Mutations in a nanobody directed at a bacterial putative Se/S carrier protein-like domain-containing protein

Target sequence: MTGKPDYLIALFNSVSHVIRAERILNGQGIPHKIVPVPKHISSDCGVCIRFLPEYRDQIIQKLEGKTEIIEIREL

Starting nanobody, the initial template (both chains are numbered sequentially): EVQLVESGGGLVQPGGSLRLSCAASDYTGDIIFTGWYRQAPGKGREFVAAIFENGELNYADSVKGRFTISRDNSKNTVYLQMNSLRAEDTAVYYCAAVAYNRGLSVYWGQGTQVTVSS

A model of the two together, with the target as the first chain:
């Protein structure tokens, strides 16, 4: 059993929330990518933000109060 | 800049079919994905289906097996084939495109009404 996922995803309530988050992360130079929500996950908007686990806390902090992350899941 | 025009909505009986079209124009950037969203009266806008630039598809659970999204790149048009329609599919259907054009933005069409009623 591996101990660490290769990527995490952040889930959002809408496309607008995803776009706002992307703009913030891009402006901060935080590596990320907009990807489809994996088929086993139900989603209100169908898209999410993929990132490496090492950026998890930084992403949470930078998005705090600006755009709400619903959930962070393993990809 | 990016303009999206939806068409194909209308009144249909339960079990019927409709095909929606979303024609895109006036863009020079890369489209990340194009998708369909819907909004029933008194409810929030909900995801229906999307097609990504690499061809990957995503569907809401409520429409899987009934709706099919497709793309004709020669016409810059994305289609939503809606089969086995139900009363709960009644909504205004909006096309959305997310594109990188001097920054990432979402572009919305004005919507097309789909009414499923006996």
């Amino acid at each position: 059993m591996t101990g660490k996922p290769d990527y995490l995803i952040a889930l959002f309530n809408s496309v607008s929330h995803v776009i706002r988050a992307e703009r913030i992360l891009n402006g901060q130079g935080i590596p990320h990518k907009i990807v489809p929500v994996p088929k086993h996950i139900s989603s209100d908007c169908g898209v999410c933000i993929r990132f490496l686990p090492e950026y998890r806390d930084q992403i949470i902090q930078k998005l705090e109060g600006k755009t709400e992350i619903i959930e962070i899941r393993e990809l | 800049e990016v303009q999206l025009v939806e068409s194909g909505g209308g009144l249909v009986q339960p079990g019927g079919s409709l095909r929606l079209s979303c024609a895109a124009s006036d863009y020079t950037g890369d489209i990340i994905f194009t998708g369909w969203y819907r909004q029933a009266p008194g409810k929030g806008r909900e995801f229906v289906a999307a097609i990504f630039e690499n061809g990957e598809l995503n569907y809401a659970d409520s429409v899987k097996g009934r709706f099919t999204i497709s793309r004709d790149n020669s016409k810059n048009t994305v289609y939503l084939q809606m089969n086995s329609l139900r009363a709960e599919d009644t909504a205004v259907y909006y096309c959305a495109a997310v594109a990188y054009n001097r920054g990432l933005s979402v572009y919305w069409g004005q919507g097309t009404q789909v009414t499923v009623s006996s």

Every structure and binding outcome described here is a computational prediction, not a measurement.

Trial 1. Mutant I32->V + F52->I + L104->I; predicted target binding greatly diminished. In the template, F52 of CDR2 lies against target V35, P36 and V47, and L104 of CDR3 meets target I19, E22 and R23, while I32 of CDR1 has no stable contact. The mutant cannot be placed reliably. Beta-branched isoleucine may fit these surfaces poorly, but the three mutations cannot be separated.

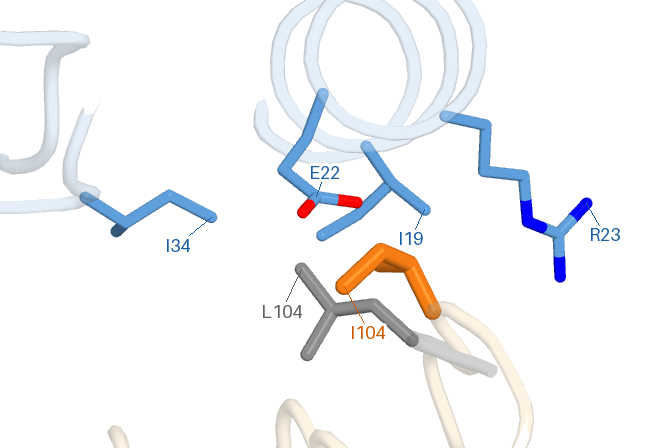
L104->I near I19, E22, R23 and I34, overlaid on the template's pose, with the old side chain gray, the new one orange and target residues blue. Each close-up shows one of several predicted models, with close polar atoms joined by dashes; only those that persist from model to model count as bonds in the text.

Trial 2. The binder bearing L57->Y + V98->I is predicted to outperform the template. In CDR2, Y57 rests against target K39, which leucine only grazed. In CDR3, the larger I98 reaches target V15 as well as I19, plausibly filling this hydrophobic helix face better. Binder F52 gains target I34, although framework F47 loses a backbone hydrogen bond to target D44 and L104 leaves target I19. Both mutations enter the template.

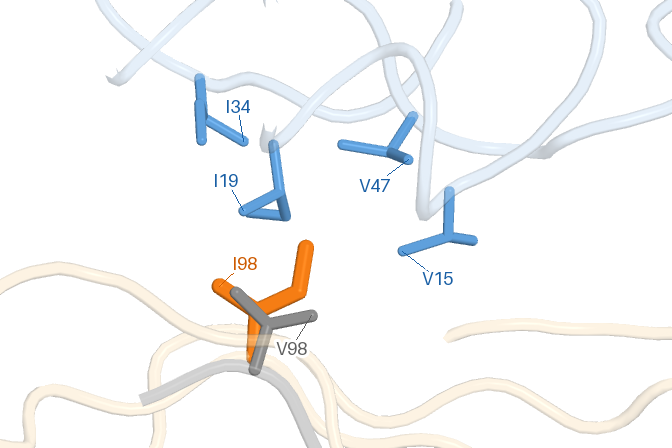
V98->I with target V15, I19, I34 and V47.

Trial 3. With I98->R + S105->G, predicted binding goes down sharply. No dependable pose emerges. Arginine would bring a charge to nonpolar target V15 and I19, and glycine cannot make the side-chain hydrogen bond that serine offers target R23.

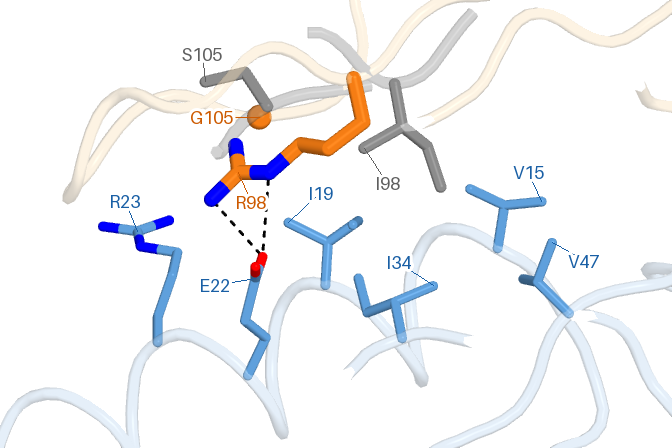
I98->R + S105->G with target V15, I19, E22 and R23.

Trial 4. Status of F33->Y + F52->L + Y57->T: predicted affinity greatly diminished versus the template. The replaced rings contact target V47 (F33, in CDR1), I34 to P36 (F52) and K39 (Y57). Shrinking both CDR2 side chains may remove too much packing, though the mutant's pose is too uncertain to show this.

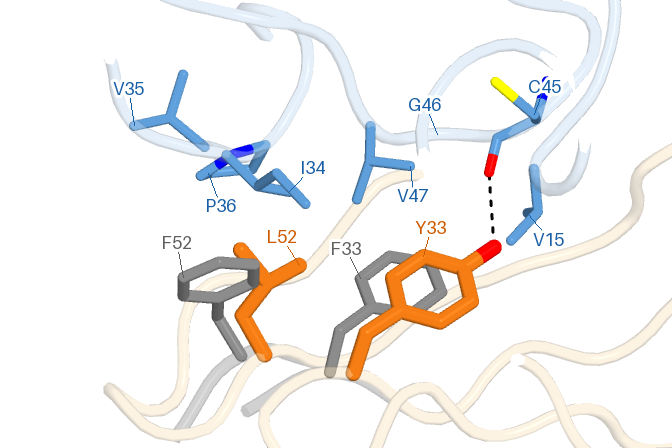
F52->L and F33->Y with target I34, V35, P36 and V47.

Trial 5. Mutant F52->L + Y57->T + V106->D; modelled target binding much diminished. L52 keeps target P36 but loses I34 and V35, and T57 hardly reaches target K39. In CDR3, valine covered target V15 and I19, whereas D106 meets only V15, probably an unfavorable neighbor for a carboxylate. Binder L104 regains target I19, evidently without compensating.

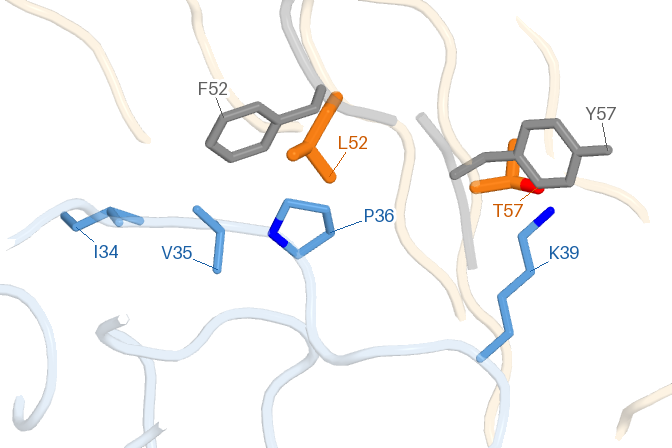
F52->L + Y57->T with target I34, V35, P36 and K39.

Trial 6. The binder bearing F52->L + Y57->L is expected to underperform the template by a wide margin. Its position on the target is unresolved. Leucine at 57 was present in the starting design, so suspicion falls mainly on losing the F52 ring from target I34, V35 and P36.

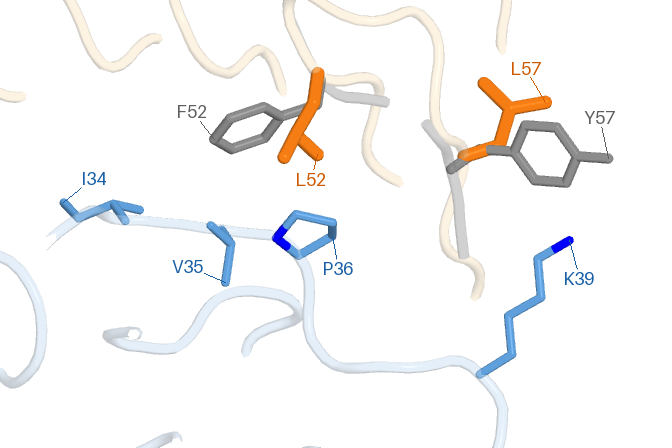
F52->L + Y57->L with target I34, V35, P36 and K39.

Trial 7. With F33->L + N58->M + L104->T, computed binding goes down steeply. No credible complex is obtained. N58 of CDR2 hydrogen-bonds to the backbone of target V37 and G46, a role methionine cannot readily fill. The smaller residues at 33 and 104 may also loosen packing on target V47 and I34, respectively.

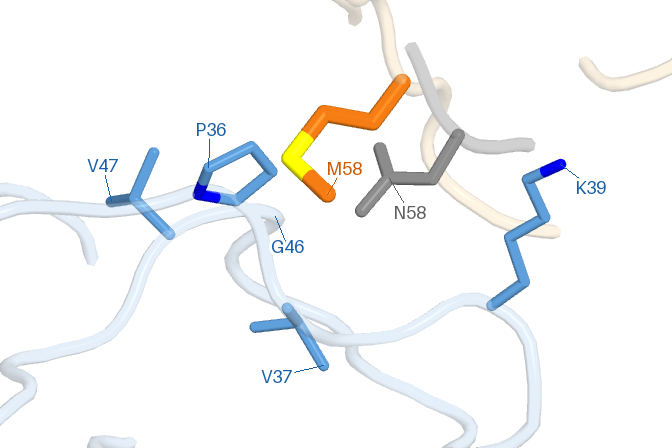
N58->M with target P36, V37, G46 and V47.

Trial 8. Status of F52->E + V106->I: expected affinity far below the template's. The pose is again uncertain. Isoleucine preserves the nonpolar character facing target V15 and I19, so the likelier cause is a charged glutamate against hydrophobic target I34, V35 and P36.

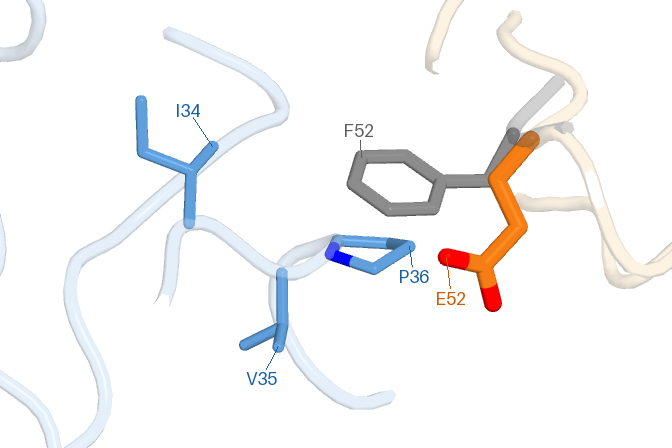
F52->E with target I34, V35 and P36.

Trial 9. Mutant F33->Y + Y57->N; predicted target binding diminished. Y33 keeps target V47 and adds a hydrogen bond to the backbone of target C45. N57 exchanges ring packing on target K39 for a backbone hydrogen bond. The new bonds may not repay the lost packing and the cost of stripping water from polar groups.

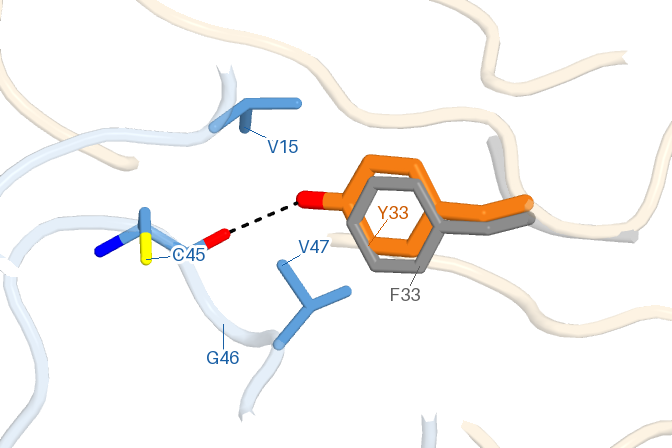
F33->Y with target V15, C45, G46 and V47.

Trial 10. The binder bearing E56->K + Y57->I + L104->V is predicted to underperform the template severely. In CDR2, K56 loses glutamate's contact with target P36, and I57 only brushes target K39, whose charge may repel the new lysine. V104 keeps target E22 and the backbone bond to R23 but trades I34 for I19. Binder F52 also loses target I34.

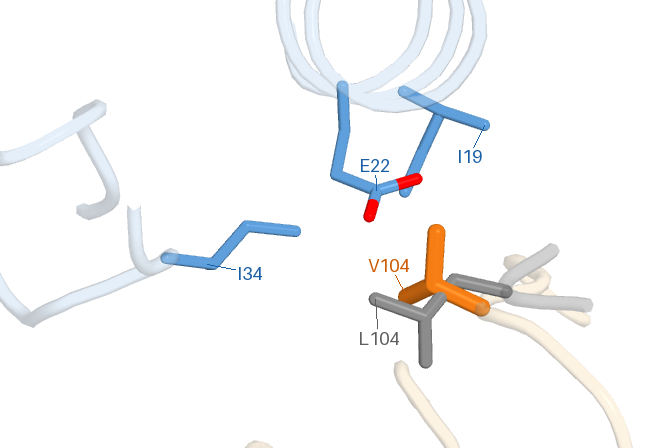
L104->V with target I19, E22 and I34.

Trial 11. With F52->V + L104->K + S105->N, modelled binding goes down markedly. The mutant has no trustworthy pose. Valine is probably too small to span target I34 to P36. Lysine at 104 could pair with target E22 but also lies near R23, with which S105 hydrogen-bonds in the template.

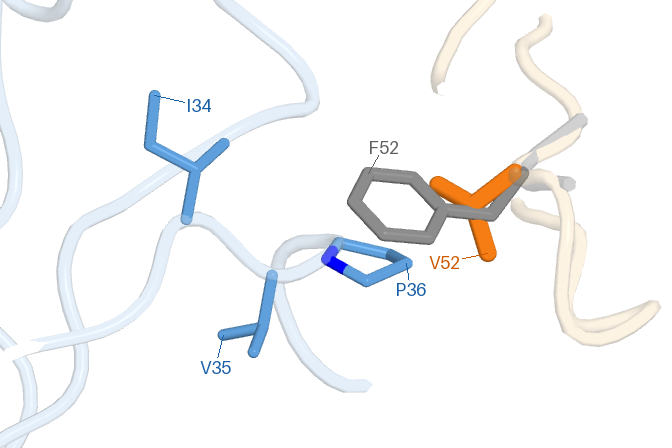
F52->V with target I34, V35 and P36, overlaid on the template's pose.

Trial 12. Status of F52->L + L104->T: computed affinity much diminished versus the template. L52 again reaches only target P36. T104 gains a hydrogen bond to target E22 but loses I34, and binder F47 recovers its backbone bond to target D44. Added polar contacts seem a poor substitute for covering the target's hydrophobic strand.

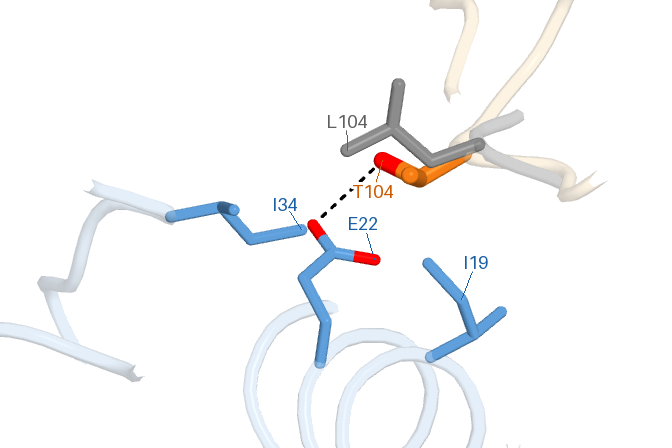
L104->T with target I19, E22 and I34.

Trial 13. Mutant Y57->D + L104->Y + V106->L; predicted target binding enhanced. D57 replaces packing on target K39 with a salt bridge. Y104 and L106 keep their predecessors' partners (target E22, R23 and I34, and target V15 and I19) with larger side chains, and framework W108 now meets target V15. Charge pairing and fuller packing may together outweigh the loss of the F52 contact with target I34 and the S105 bond to target R23. All three mutations enter the template.

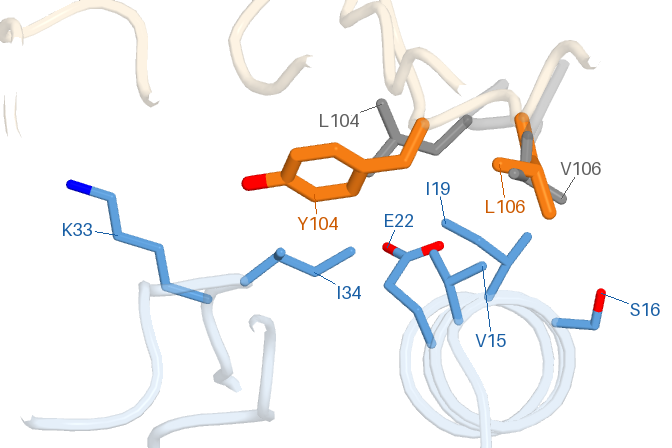
L104->Y + V106->L with target V15, I19, E22 and I34.

Trial 14. The binder bearing F52->R + Y104->M + S105->T is expected to fall far short of the template. The binder shifts on the target. R52 gives up packing on target V35, P36 and V47 for a hydrogen bond to the V37 backbone, which binder N58 no longer engages. M104 leaves target E22, R23 and I34 for V35, and T105 makes no lasting contact. The D57 salt bridge is also lost, suggesting that the two rings help hold the pose.

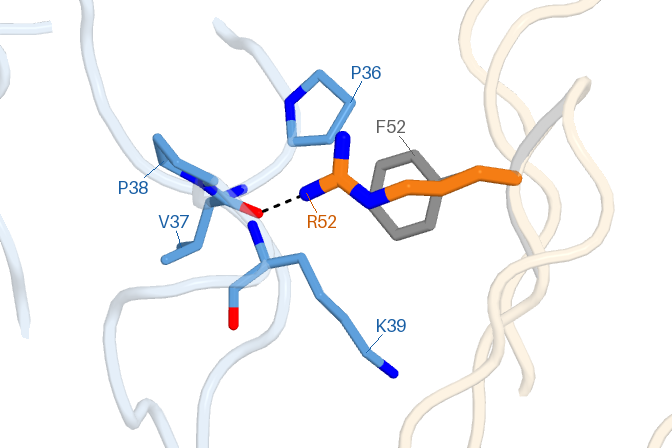
F52->R with target P36, V37, P38 and K39, the template overlaid on the mutant's pose.

Trial 15. With F33->E + F52->K + Y104->L, predicted binding goes down heavily. No reliable pose is found. Earlier templates tolerated L104, so the charges at 33 and 52, facing nonpolar target V35, P36 and V47, are the more probable cause.

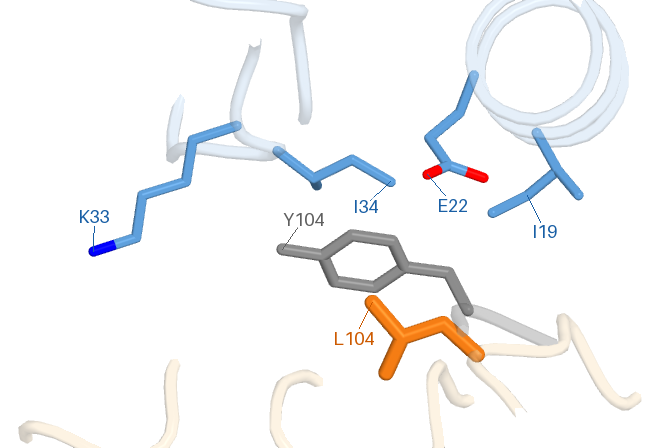
Y104->L with target I19, E22, K33 and I34, overlaid on the template's pose.

Trial 16. Status of N58->L + Y100->R: modelled affinity greatly diminished versus the template. L58 touches target P36, K39 and G46 but forfeits the hydrogen bonds to the V37 and G46 backbone, and framework D61 loses its bond to target S42. Neither residue at CDR3 position 100 makes a persistent contact, which points to the missing asparagine amide.

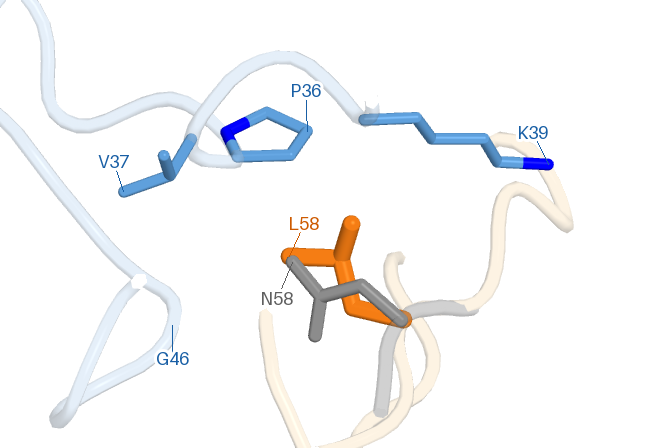
N58->L with target P36, V37, K39 and G46.

Trial 17. Mutant F33->M + E56->I; predicted target binding enhanced. M33 still meets target V47 and I56 still meets target P36, while binder D57 adds a backbone hydrogen bond to target K39. The contacts change too little to explain the gain fully, though isoleucine plausibly suits the proline ring better than glutamate does. Both mutations enter the template.

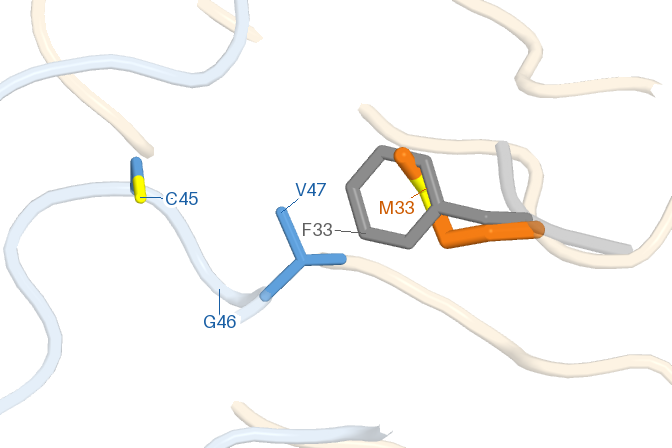
F33->M with target C45, G46 and V47.

Trial 18. The binder bearing Y104->G + L106->A is predicted to underperform the template greatly. In the template, Y104 lies against target E22 and I34 and hydrogen-bonds to the I34 backbone. G104 offers only backbone bonds to target E22 and R23, and A106 keeps target I19 but loses V15. Binder Y100 moves against target E22, apparently without replacing the lost bulk.

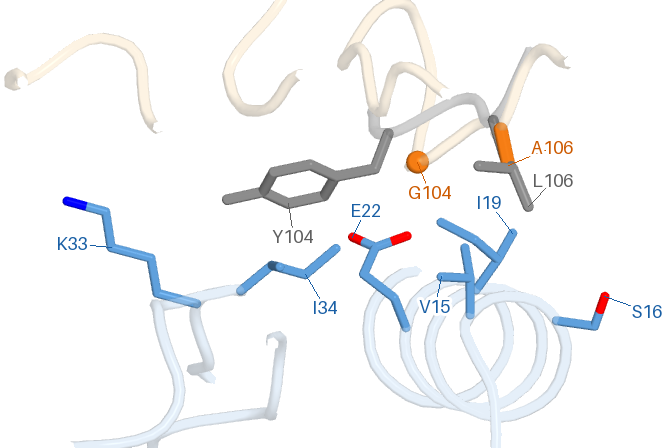
Y104->G + L106->A with target V15, I19, E22 and I34.

The best design is that of trial 17, which is predicted to bind far better than the start and has a confidently modelled interface. Relative to the start, it carries F33->M + E56->I + L57->D + V98->I + L104->Y + V106->L.

Final sequence: EVQLVESGGGLVQPGGSLRLSCAASDYTGDIIMTGWYRQAPGKGREFVAAIFENGIDNYADSVKGRFTISRDNSKNTVYLQMNSLRAEDTAVYYCAAIAYNRGYSLYWGQGTQVTVSS

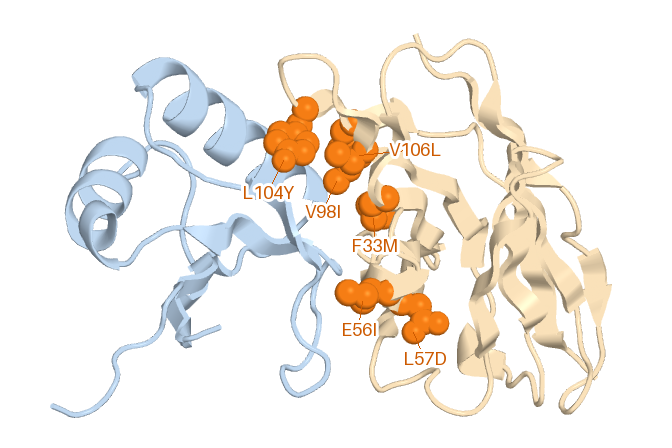
The final complex, with the target pale blue, the binder pale orange and side chains that differ from the start as orange spheres.

The predictions favor broad nonpolar coverage of this target with a few well-placed polar groups, although no mutation was tested alone. On the helix, target V15 and I19 are best met by sizeable aliphatic residues, binder I98 and L106, with framework Y37 and W108 also against V15. Binder Y104 spans target E22 and I34. Along the target strands, F52 covers V35, P36 and V47, flanked by hydrophobic M33 and I56. The favored polar residues are binder D57, paired with target K39, and N58, bonded to the target backbone at V37 and G46. Framework Y37, F47 and D61, never varied, engage the target loop from S42 to G46.

The predictions disfavor replacing F52 or N58, since every mutant doing so fares far worse. They also argue against charges at binder positions 33, 52, 98 and 106, small side chains at 104 and 106, and hydrogen bonds gained at the expense of hydrophobic packing.